The starting design is a helical minibinder of 94 residues, set against a PDZ domain-containing protein from Symbiodinium.

Target: MADTGRTLGEEFDVMLSGGSGKWRLGAFTFKEHNGLRIAAIHSTGALCDWNKAHPEKQVKAGDLLVEIDSQKPEGGMRGNGKELYEELLRVPRPCRLVIGAGPLHVG

Starting binder: NLGLSPAEQASLERRKVLSLIILQPVFAEFDRRAERAAKMPPKFNKKSARKIVRDILKKHRKIHKKYKLKSGEQGRDLKAQMEDFLDGIIEDSQ

Modelled complex:
Amino acid sequence: MADTGRTLGEEFDVMLSGGSGKWRLGAFTFKEHNGLRIAAIHSTGALCDWNKAHPEKQVKAGDLLVEIDSQKPEGGMRGNGKELYEELLRVPRPCRLVIGAGPLHVG
Amino acid sequence: NLGLSPAEQASLERRKVLSLIILQPVFAEFDRRAERAAKMPPKFNKKSARKIVRDILKKHRKIHKKYKLKSGEQGRDLKAQMEDFLDGIIEDSQ
């Protein structure tokens, strides 16, 4: 049995490096004041693929997306959930997501 | 965080957790329907995608009323997310 040992609120990186040039994050989200809350992760999509490839560093329901870094010179973008959701619609690949570990760790 | 006290923040976080738990049947059914649609791309189109979304919202009407998903900003956002994901499946199959 693997124990990931996540600390609530600890931030970690997720890299979205796209496939054929089209991608979907693959999650239901809620727009919150401090970020974009991951409500559920779909069985297909970028986050599901990340989780399969990185079992030690998975995104889980309850986690909070807090930064999107399109790797532009001005650095990553932090904002509220609405701003981050809209940035996801236009961010070029590859991009780096910063995720804060949330209170809900179970499927 | 926008001037909320620690108690107010805790109450908001508790409500968000309950919302995530309460909406899980909606999310699970959507995931099943979306996964099935991805396996049948020639027959899956925008009309059938919109029907899936309407059927889910109708089937879970009591949950949607409790959280004002039918007519509120949050409900329109949830509906749009379902539609955007299914539209993406259609586009990826083209």
């Amino acid at each position: 049995m693997a124990d990931t040992g996540r600390t609530l609120g600890e931030e970690f990186d997720v890299m979205l490096s796209g496939g054929s040039g089209k991608w979907r994050l693959g999650a239901f989200t809620f727009k919150e004041h401090n970020g974009l809350r991951i409500a559920a992760i779909h069985s297909t999509g970028a986050l599901c693929d990340w989780n399969k490839a990185h079992p030690e560093k998975q995104v889980k329901a309850g986690d909070l997306l807090v930064e999107i870094d399109s790797q532009k010179p001005e650095g990553g973008m932090r904002g509220n959930g609405k701003e981050l959701y809209e940035e996801l619609l236009r961010v070029p690949r590859p991009c780096r997501l910063v995720i804060g570990a949330g209170p809900l760790h179970v499927g | 965080n926008l001037g909320l006290s620690p108690a107010e923040q805790a109450s908001l976080e508790r409500r968000k957790v309950l919302s995530l738990i309460i909406l899980q049947p909606v999310f699970a059914e959507f995931d099943r329907r979306a996964e099935r649609a991805a396996k049948m791309p020639p027959k899956f189109n925008k009309k059938s995608a919109r029907k899936i979304v309407r059927d889910i919202l109708k089937k879970h009407r009591k949950i949607h009323k409790k959280y004002k998903l039918k007519s509120g900003e949050q409900g329109r956002d949830l509906k749009a997310q379902m539609e955007d994901f299914l539209d993406g499946i259609i586009e990826d199959s083209q």

Helices 1 and 3 lie across the target's strands. The binder's Phe27, Phe30, Leu78, Gln81 and Met82 gather around target Phe28, while its Gln24 and Gln81 hydrogen-bond to the target's backbone.

Nothing here is measured in the lab: the structures are predicted, and each outcome rests on a model's scoring of the interface. Each candidate is compared with the parent sequence, the best so far, and mutated residues are always the binder's.

## Candidate 1

With tyrosine in place of Phe27, arginine in place of Leu78 and phenylalanine in place of Gln81, the modelled interaction gets much weaker. No reliable pose emerges. All three originals contact target Phe28; burying a charge there or losing Gln81's hydrogen bonds could be responsible.

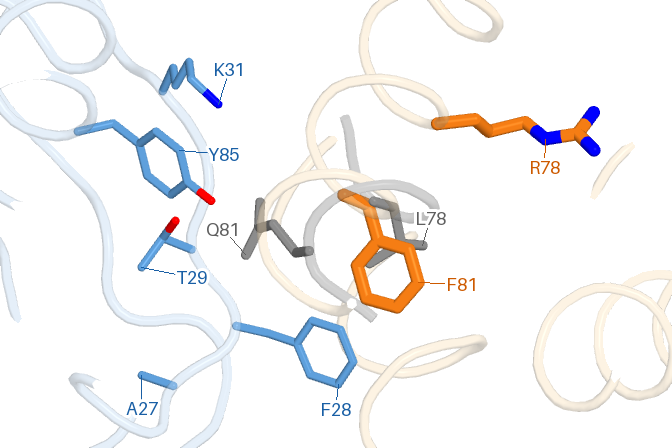
Phe81 and Arg78 overlaid on the parent pose near target Phe28 and Thr29, with old side chains gray, new ones orange and target residues blue. Throughout, dashed lines are the polar contacts of just the one model drawn; the text follows the consensus of the predictions, so the two can differ.

## Candidate 2

Arginine in place of Phe30, with tryptophan in place of Phe85, scores far below the parent sequence. Arg30 hydrogen-bonds to target His42 but gives up the packing against target Phe28. Trp85 loses target His42, and the binder shifts.

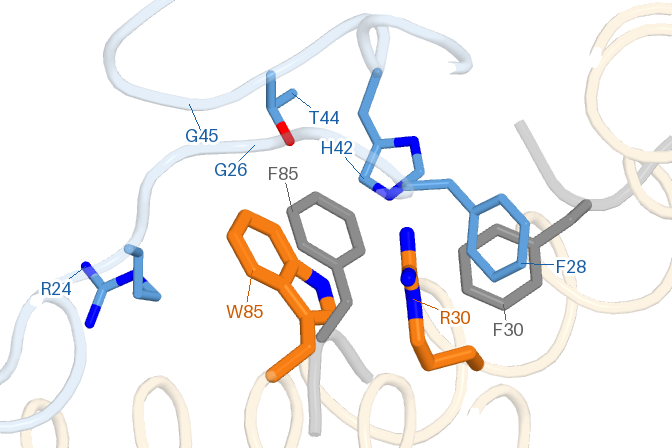
Trp85 and Arg30 with target Arg24, Phe28 and His42.

## Candidate 3

Glutamate in place of both Met82 and Asp92 is greatly inferior by the score. The model cannot place the binder confidently. Lengthening the acid beside target Lys22 looks mild, so I suspect the charge introduced where Met82 meets target Phe28.

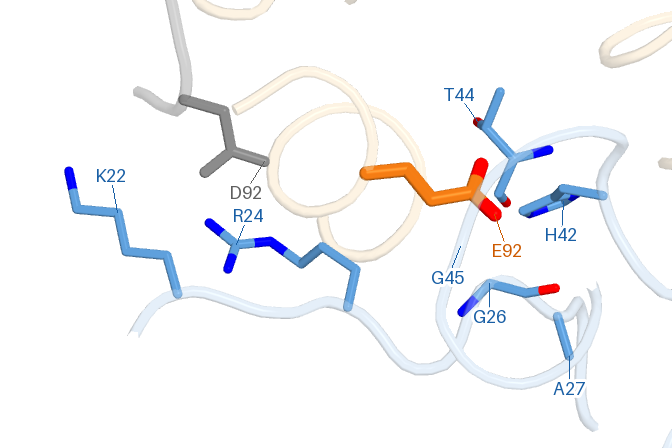
Glu92 overlaid on the parent pose near target Lys22 and Arg24.

## Candidate 4

Methionine in place of Phe30 and leucine in place of Gln81 weaken the modelled interaction sharply. The pose is uncertain, but the pair removes an aromatic partner of target Phe28 and the amide that hydrogen-bonds to target Thr29.

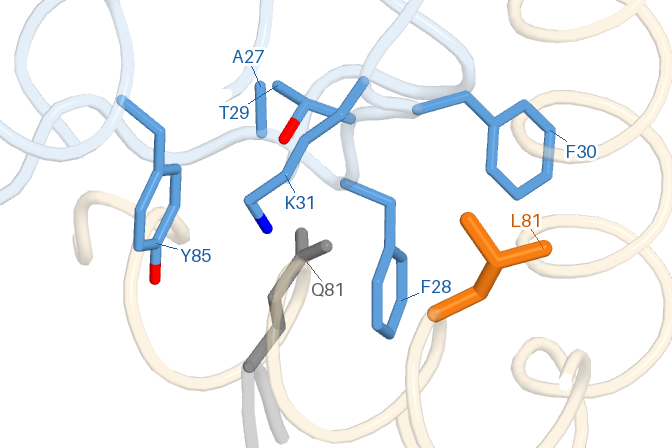
Leu81 overlaid on the parent pose near target Phe28 and Thr29.

## Candidate 5

This candidate has aspartate in place of Glu13 and glutamine in place of Phe27, and scores far lower. The shorter acid loses its salt bridge to target Arg37. In a shifted pose, Gln27 hydrogen-bonds to target His42 and leaves target Ala39 and Ala40, a surface probably better suited to a ring.

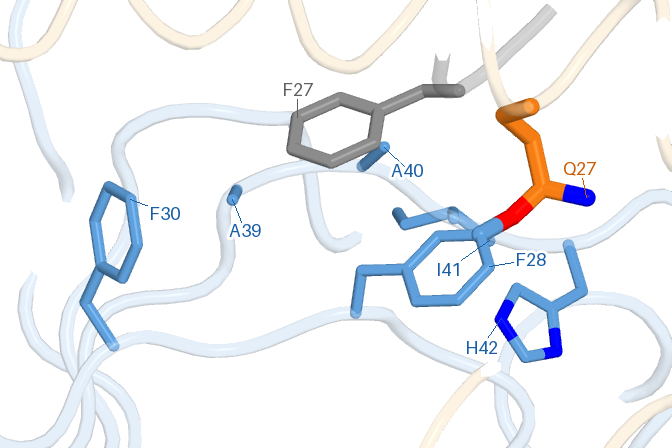
Gln27 with target Phe28, Ala39, Ala40 and His42.

## Candidate 6

With tryptophan in place of Leu2 and lysine in place of Gln74, the modelled interaction is far weaker. Trp2 grazes target Leu8, and position 74 loses a faint contact with target Phe30. The binder moves, dropping contacts from Asp84 and Phe85, though these peripheral changes hardly explain why.

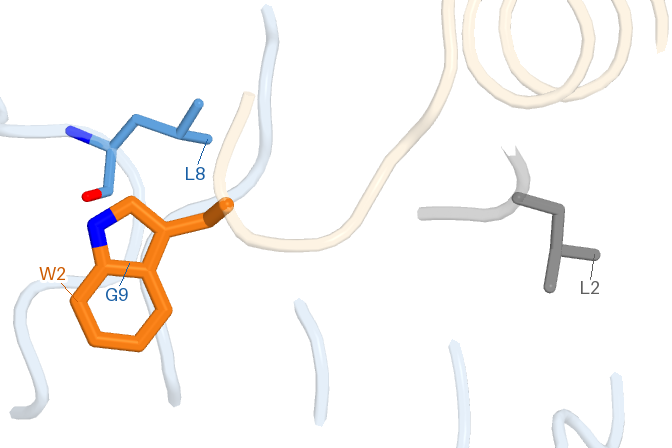
Trp2 near target Leu8 and Gly9, with the old binder overlaid on the new pose.

## Candidate 7

Glutamine in place of Phe30, together with asparagine in place of Asp31, falls far below the parent sequence. No dependable pose results. Both originals lie against target His42, and losing either the ring or the charge might unsettle that patch.

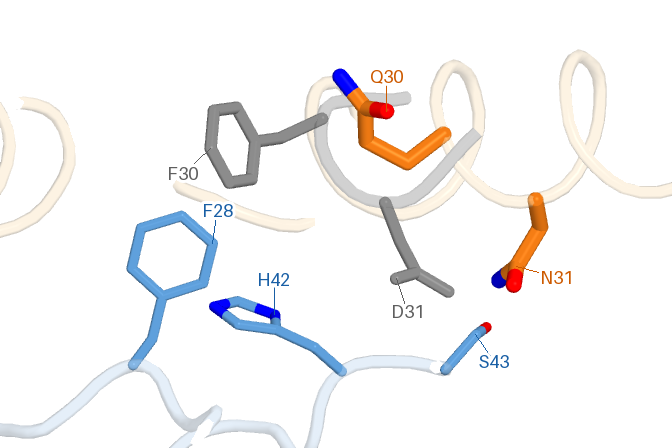
Asn31 and Gln30 overlaid on the parent pose near target Phe28, His42 and Ser43.

## Candidate 8

Tyrosine in place of Phe27 and threonine in place of Phe85 make the modelled interaction stronger. Tyr27 keeps the packing on target Phe28, Ala39 and Ala40, while Thr85 only brushes target Arg24 and His42. A shift brings Leu12, Arg15 and Lys16 onto target Phe30, which may explain the gain. Since Tyr27 is tolerated here, suspicion in candidate 1 falls on the other mutations. This becomes the parent sequence.

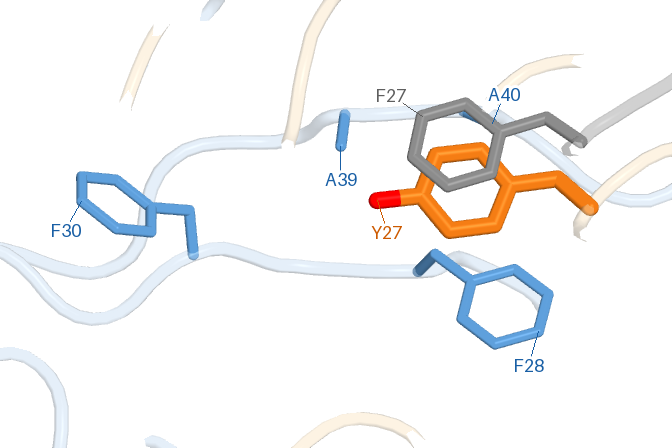
Tyr27 with target Phe28, Phe30, Ala39 and Ala40.

## Candidate 9

Alanine in place of Lys16, with leucine in place of Phe30, is much inferior by the score. Ala16 loses the lysine's salt bridge to target Glu32 and its packing on target Phe30. Leu30 still touches target Phe28 but misses target His42.

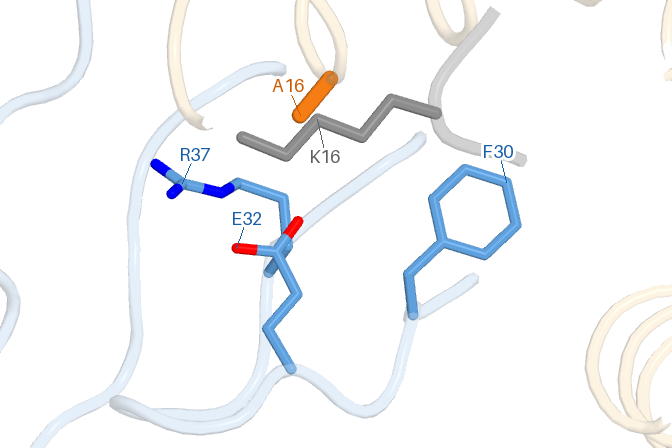
Ala16 near target Phe30, Glu32 and Arg37.

## Candidate 10

Glutamate in place of Leu4, arginine in place of Lys16 and asparagine in place of Ser93 leave the score essentially unchanged. Arg16 reproduces the lysine's contacts, and the other positions stay off the interface. The parent sequence is kept.

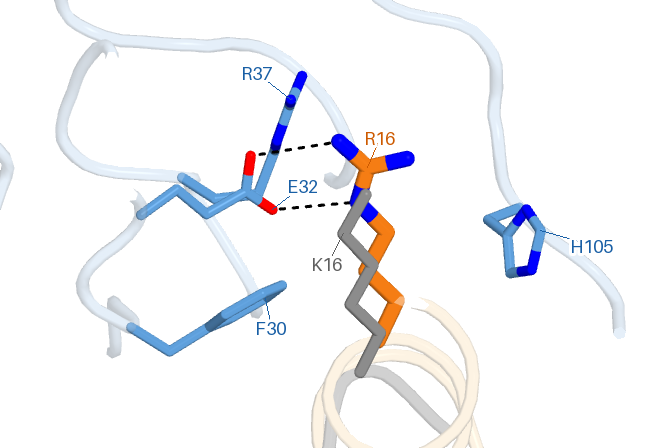
Arg16 with target Phe30, Glu32 and Arg37.

## Candidate 11

Given asparagine in place of Gln24 and tyrosine in place of Ile89, the modelled interaction gets weaker. Asn24, presumably too short, loses the hydrogen bond to the backbone of target Ala39. Tyr89 only skims target His42 and Thr44, and the pose changes.

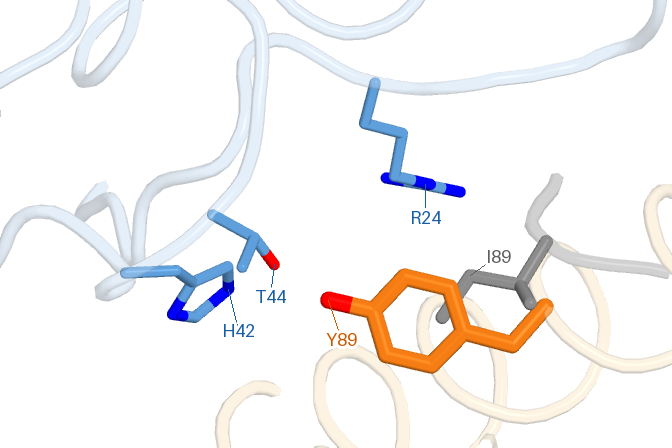
Tyr89 near target Arg24, His42 and Thr44.

## Candidate 12

Glutamate in place of Gln24 and tyrosine in place of Asp31 score far below the parent sequence. Glutamate has the length but cannot donate a hydrogen bond, and the link to target Ala39 disappears again. As the binder shifts, Tyr31 trades hydrogen bonds with target Ser43 for packing and a backbone hydrogen bond at target Phe28.

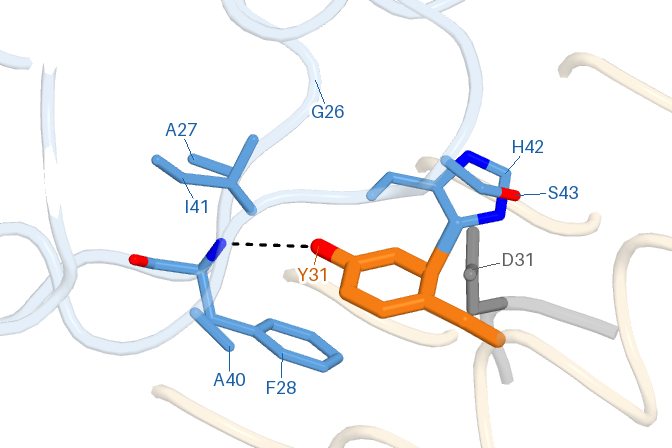
Tyr31 among target Phe28, Ala40, Ile41 and His42.

## Candidate 13

The candidate with aspartate in place of Leu20 and lysine in place of Tyr27 is inferior by the score. Both positions let go of target Ala39, whose small nonpolar side chain probably offers a charge little. Lys27 instead reaches the backbone of target Ile41 in an altered pose.

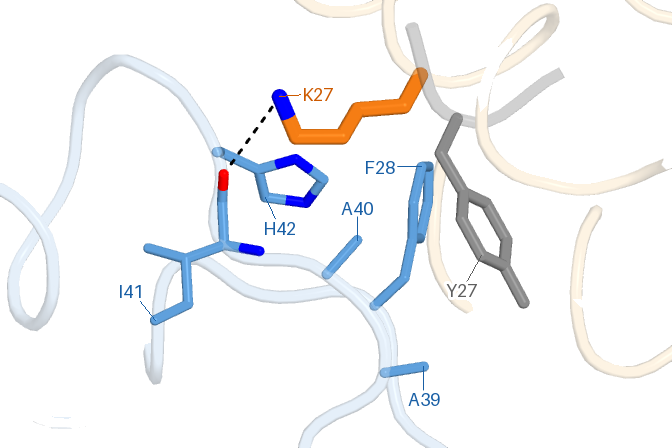
Lys27 with target Phe28, Ile41 and His42.

## Candidate 14

Methionine in place of Phe30, now with leucine in place of Ala80, makes the modelled interaction much weaker. Met30 keeps target Phe28 but loses target His42, just as leucine does. Position 80 loses its slight contact with target Tyr85, and the binder shifts.

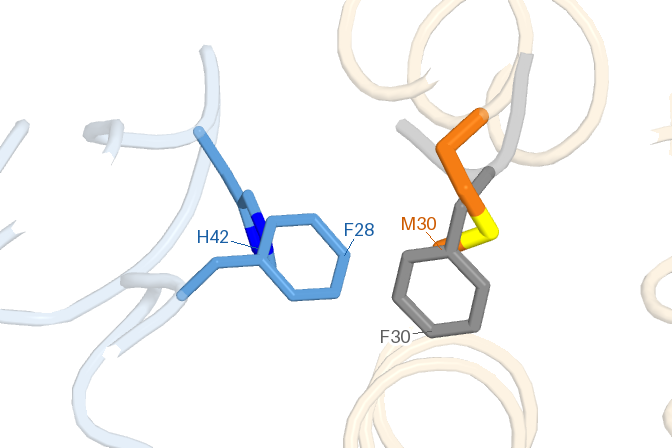
Met30 with target Phe28 and His42.

## Candidate 15

With tyrosine in place of Gln81 and tryptophan in place of Met82, the score drops steeply. There is no trustworthy pose to inspect. Two large rings may crowd target Phe28, and the glutamine's hydrogen bonds to target Thr29 are sacrificed.

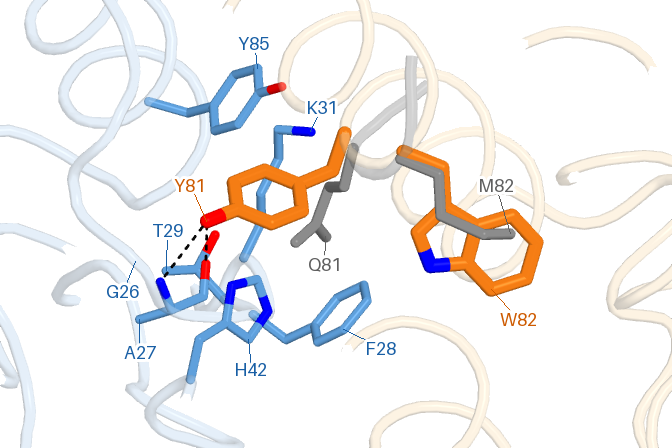
Tyr81 and Trp82 near target Phe28 and Thr29.

## Candidate 16

Leucine in place of Phe30, paired with alanine in place of Asp84, scores far lower. In a shifted pose, Ala84 loses the hydrogen bond to target Tyr85, and Leu30 again reaches only target Phe28. The recurrence suggests that spanning it and target His42 takes a ring, though Phe30 is never mutated alone.

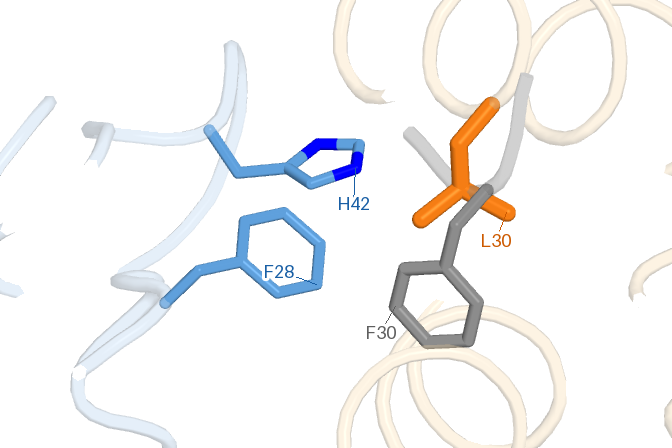
Leu30 with target Phe28 and His42.

## Candidate 17

Alanine in place of Ser19, phenylalanine in place of Tyr27 and tyrosine in place of Thr85 are together superior by the score. Ala19 releases target Phe30, which the restored Phe27 picks up. Tyr85 packs against target His42 and hydrogen-bonds to target Thr44, a plausible use of both ring and hydroxyl. The binder resettles with Val17 on target Pro103, and all three mutations pass into the parent sequence.

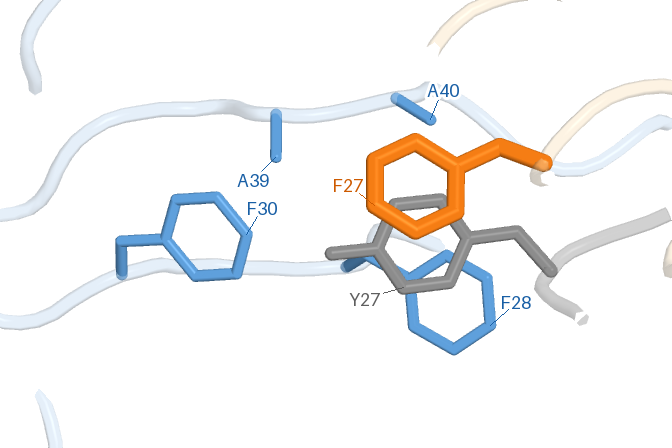
Phe27 with target Phe28, Phe30, Ala39 and Ala40.

## Candidate 18

With glycine in place of Ala10 and glutamate in place of Ile22, the modelled interaction gets stronger. Neither position touches the target steadily, before or after, so any explanation is indirect. Leu20 and Ile21 gain packing on target Leu104, and Asp31 switches its hydrogen bond from target Ser43 to His42. Both mutations are carried forward.

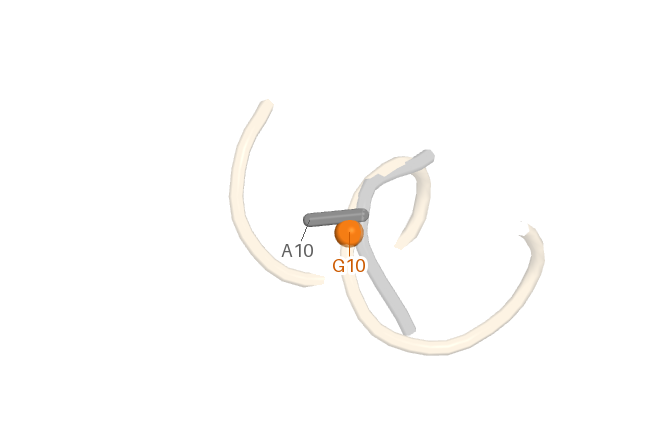
Gly10, with no target residue close enough to draw.

## Candidate 19

Asparagine in place of Asp31, isoleucine in place of Glu73 and phenylalanine in place of Tyr85 score below the parent sequence. Asn31 still hydrogen-bonds to target His42, and Ile73 loses only a glancing contact with target Lys31. Phe85 gives up target Arg24 and the hydrogen bond to target Thr44, so the missing hydroxyl is a reasonable suspect.

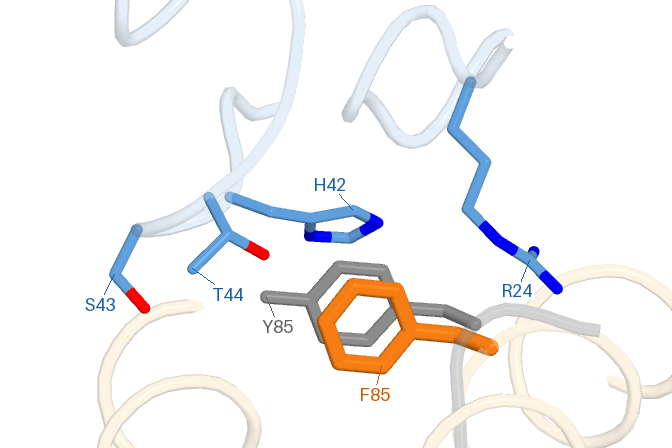
Phe85 near target Arg24, His42 and Thr44.

## What the target asks for

Candidate 18 is the best overall, scoring far above the start with a confidently predicted interface. It differs from the start at Gly10, Ala19, Glu22 and Tyr85.

Final binder: NLGLSPAEQGSLERRKVLALIELQPVFAEFDRRAERAAKMPPKFNKKSARKIVRDILKKHRKIHKKYKLKSGEQGRDLKAQMEDYLDGIIEDSQ

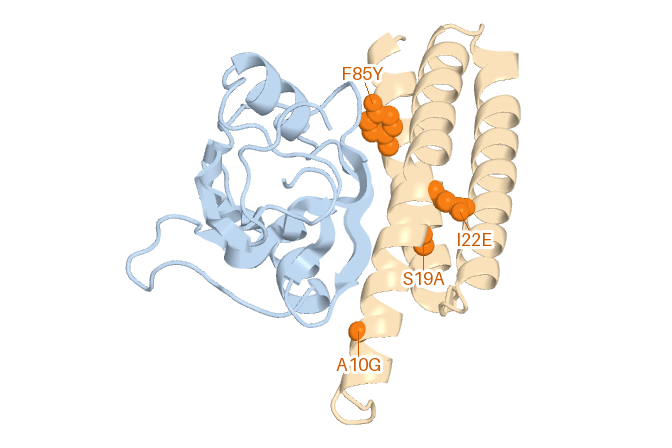
The final complex, with the target pale blue, the binder pale orange and side chains that differ from the start as orange spheres.

Mutations always come in groups here, so each preference is an inference. The predictions favor a nonpolar cluster around target Phe28: phenylalanine or tyrosine at binder position 27, phenylalanine at 30 reaching across to target His42, and Leu78 and Met82 alongside. The binder's Val17, Leu20 and Ile21 extend that packing to target Pro103 and Leu104.

They also favor glutamines at binder positions 24 and 81, hydrogen-bonding to the backbone of target Ala39 and Thr29, with Asp31 facing target His42 and Tyr85 reaching target Thr44. At the rim, the binder's Asp77, Glu91 and Asp92 pair with target Lys31, Lys22 and Arg24, respectively.

The changes to avoid, by these predictions, are charges or extra bulk at binder positions 78 and 82, loss of the ring at 27 or 30, and replacement of either backbone-binding glutamine.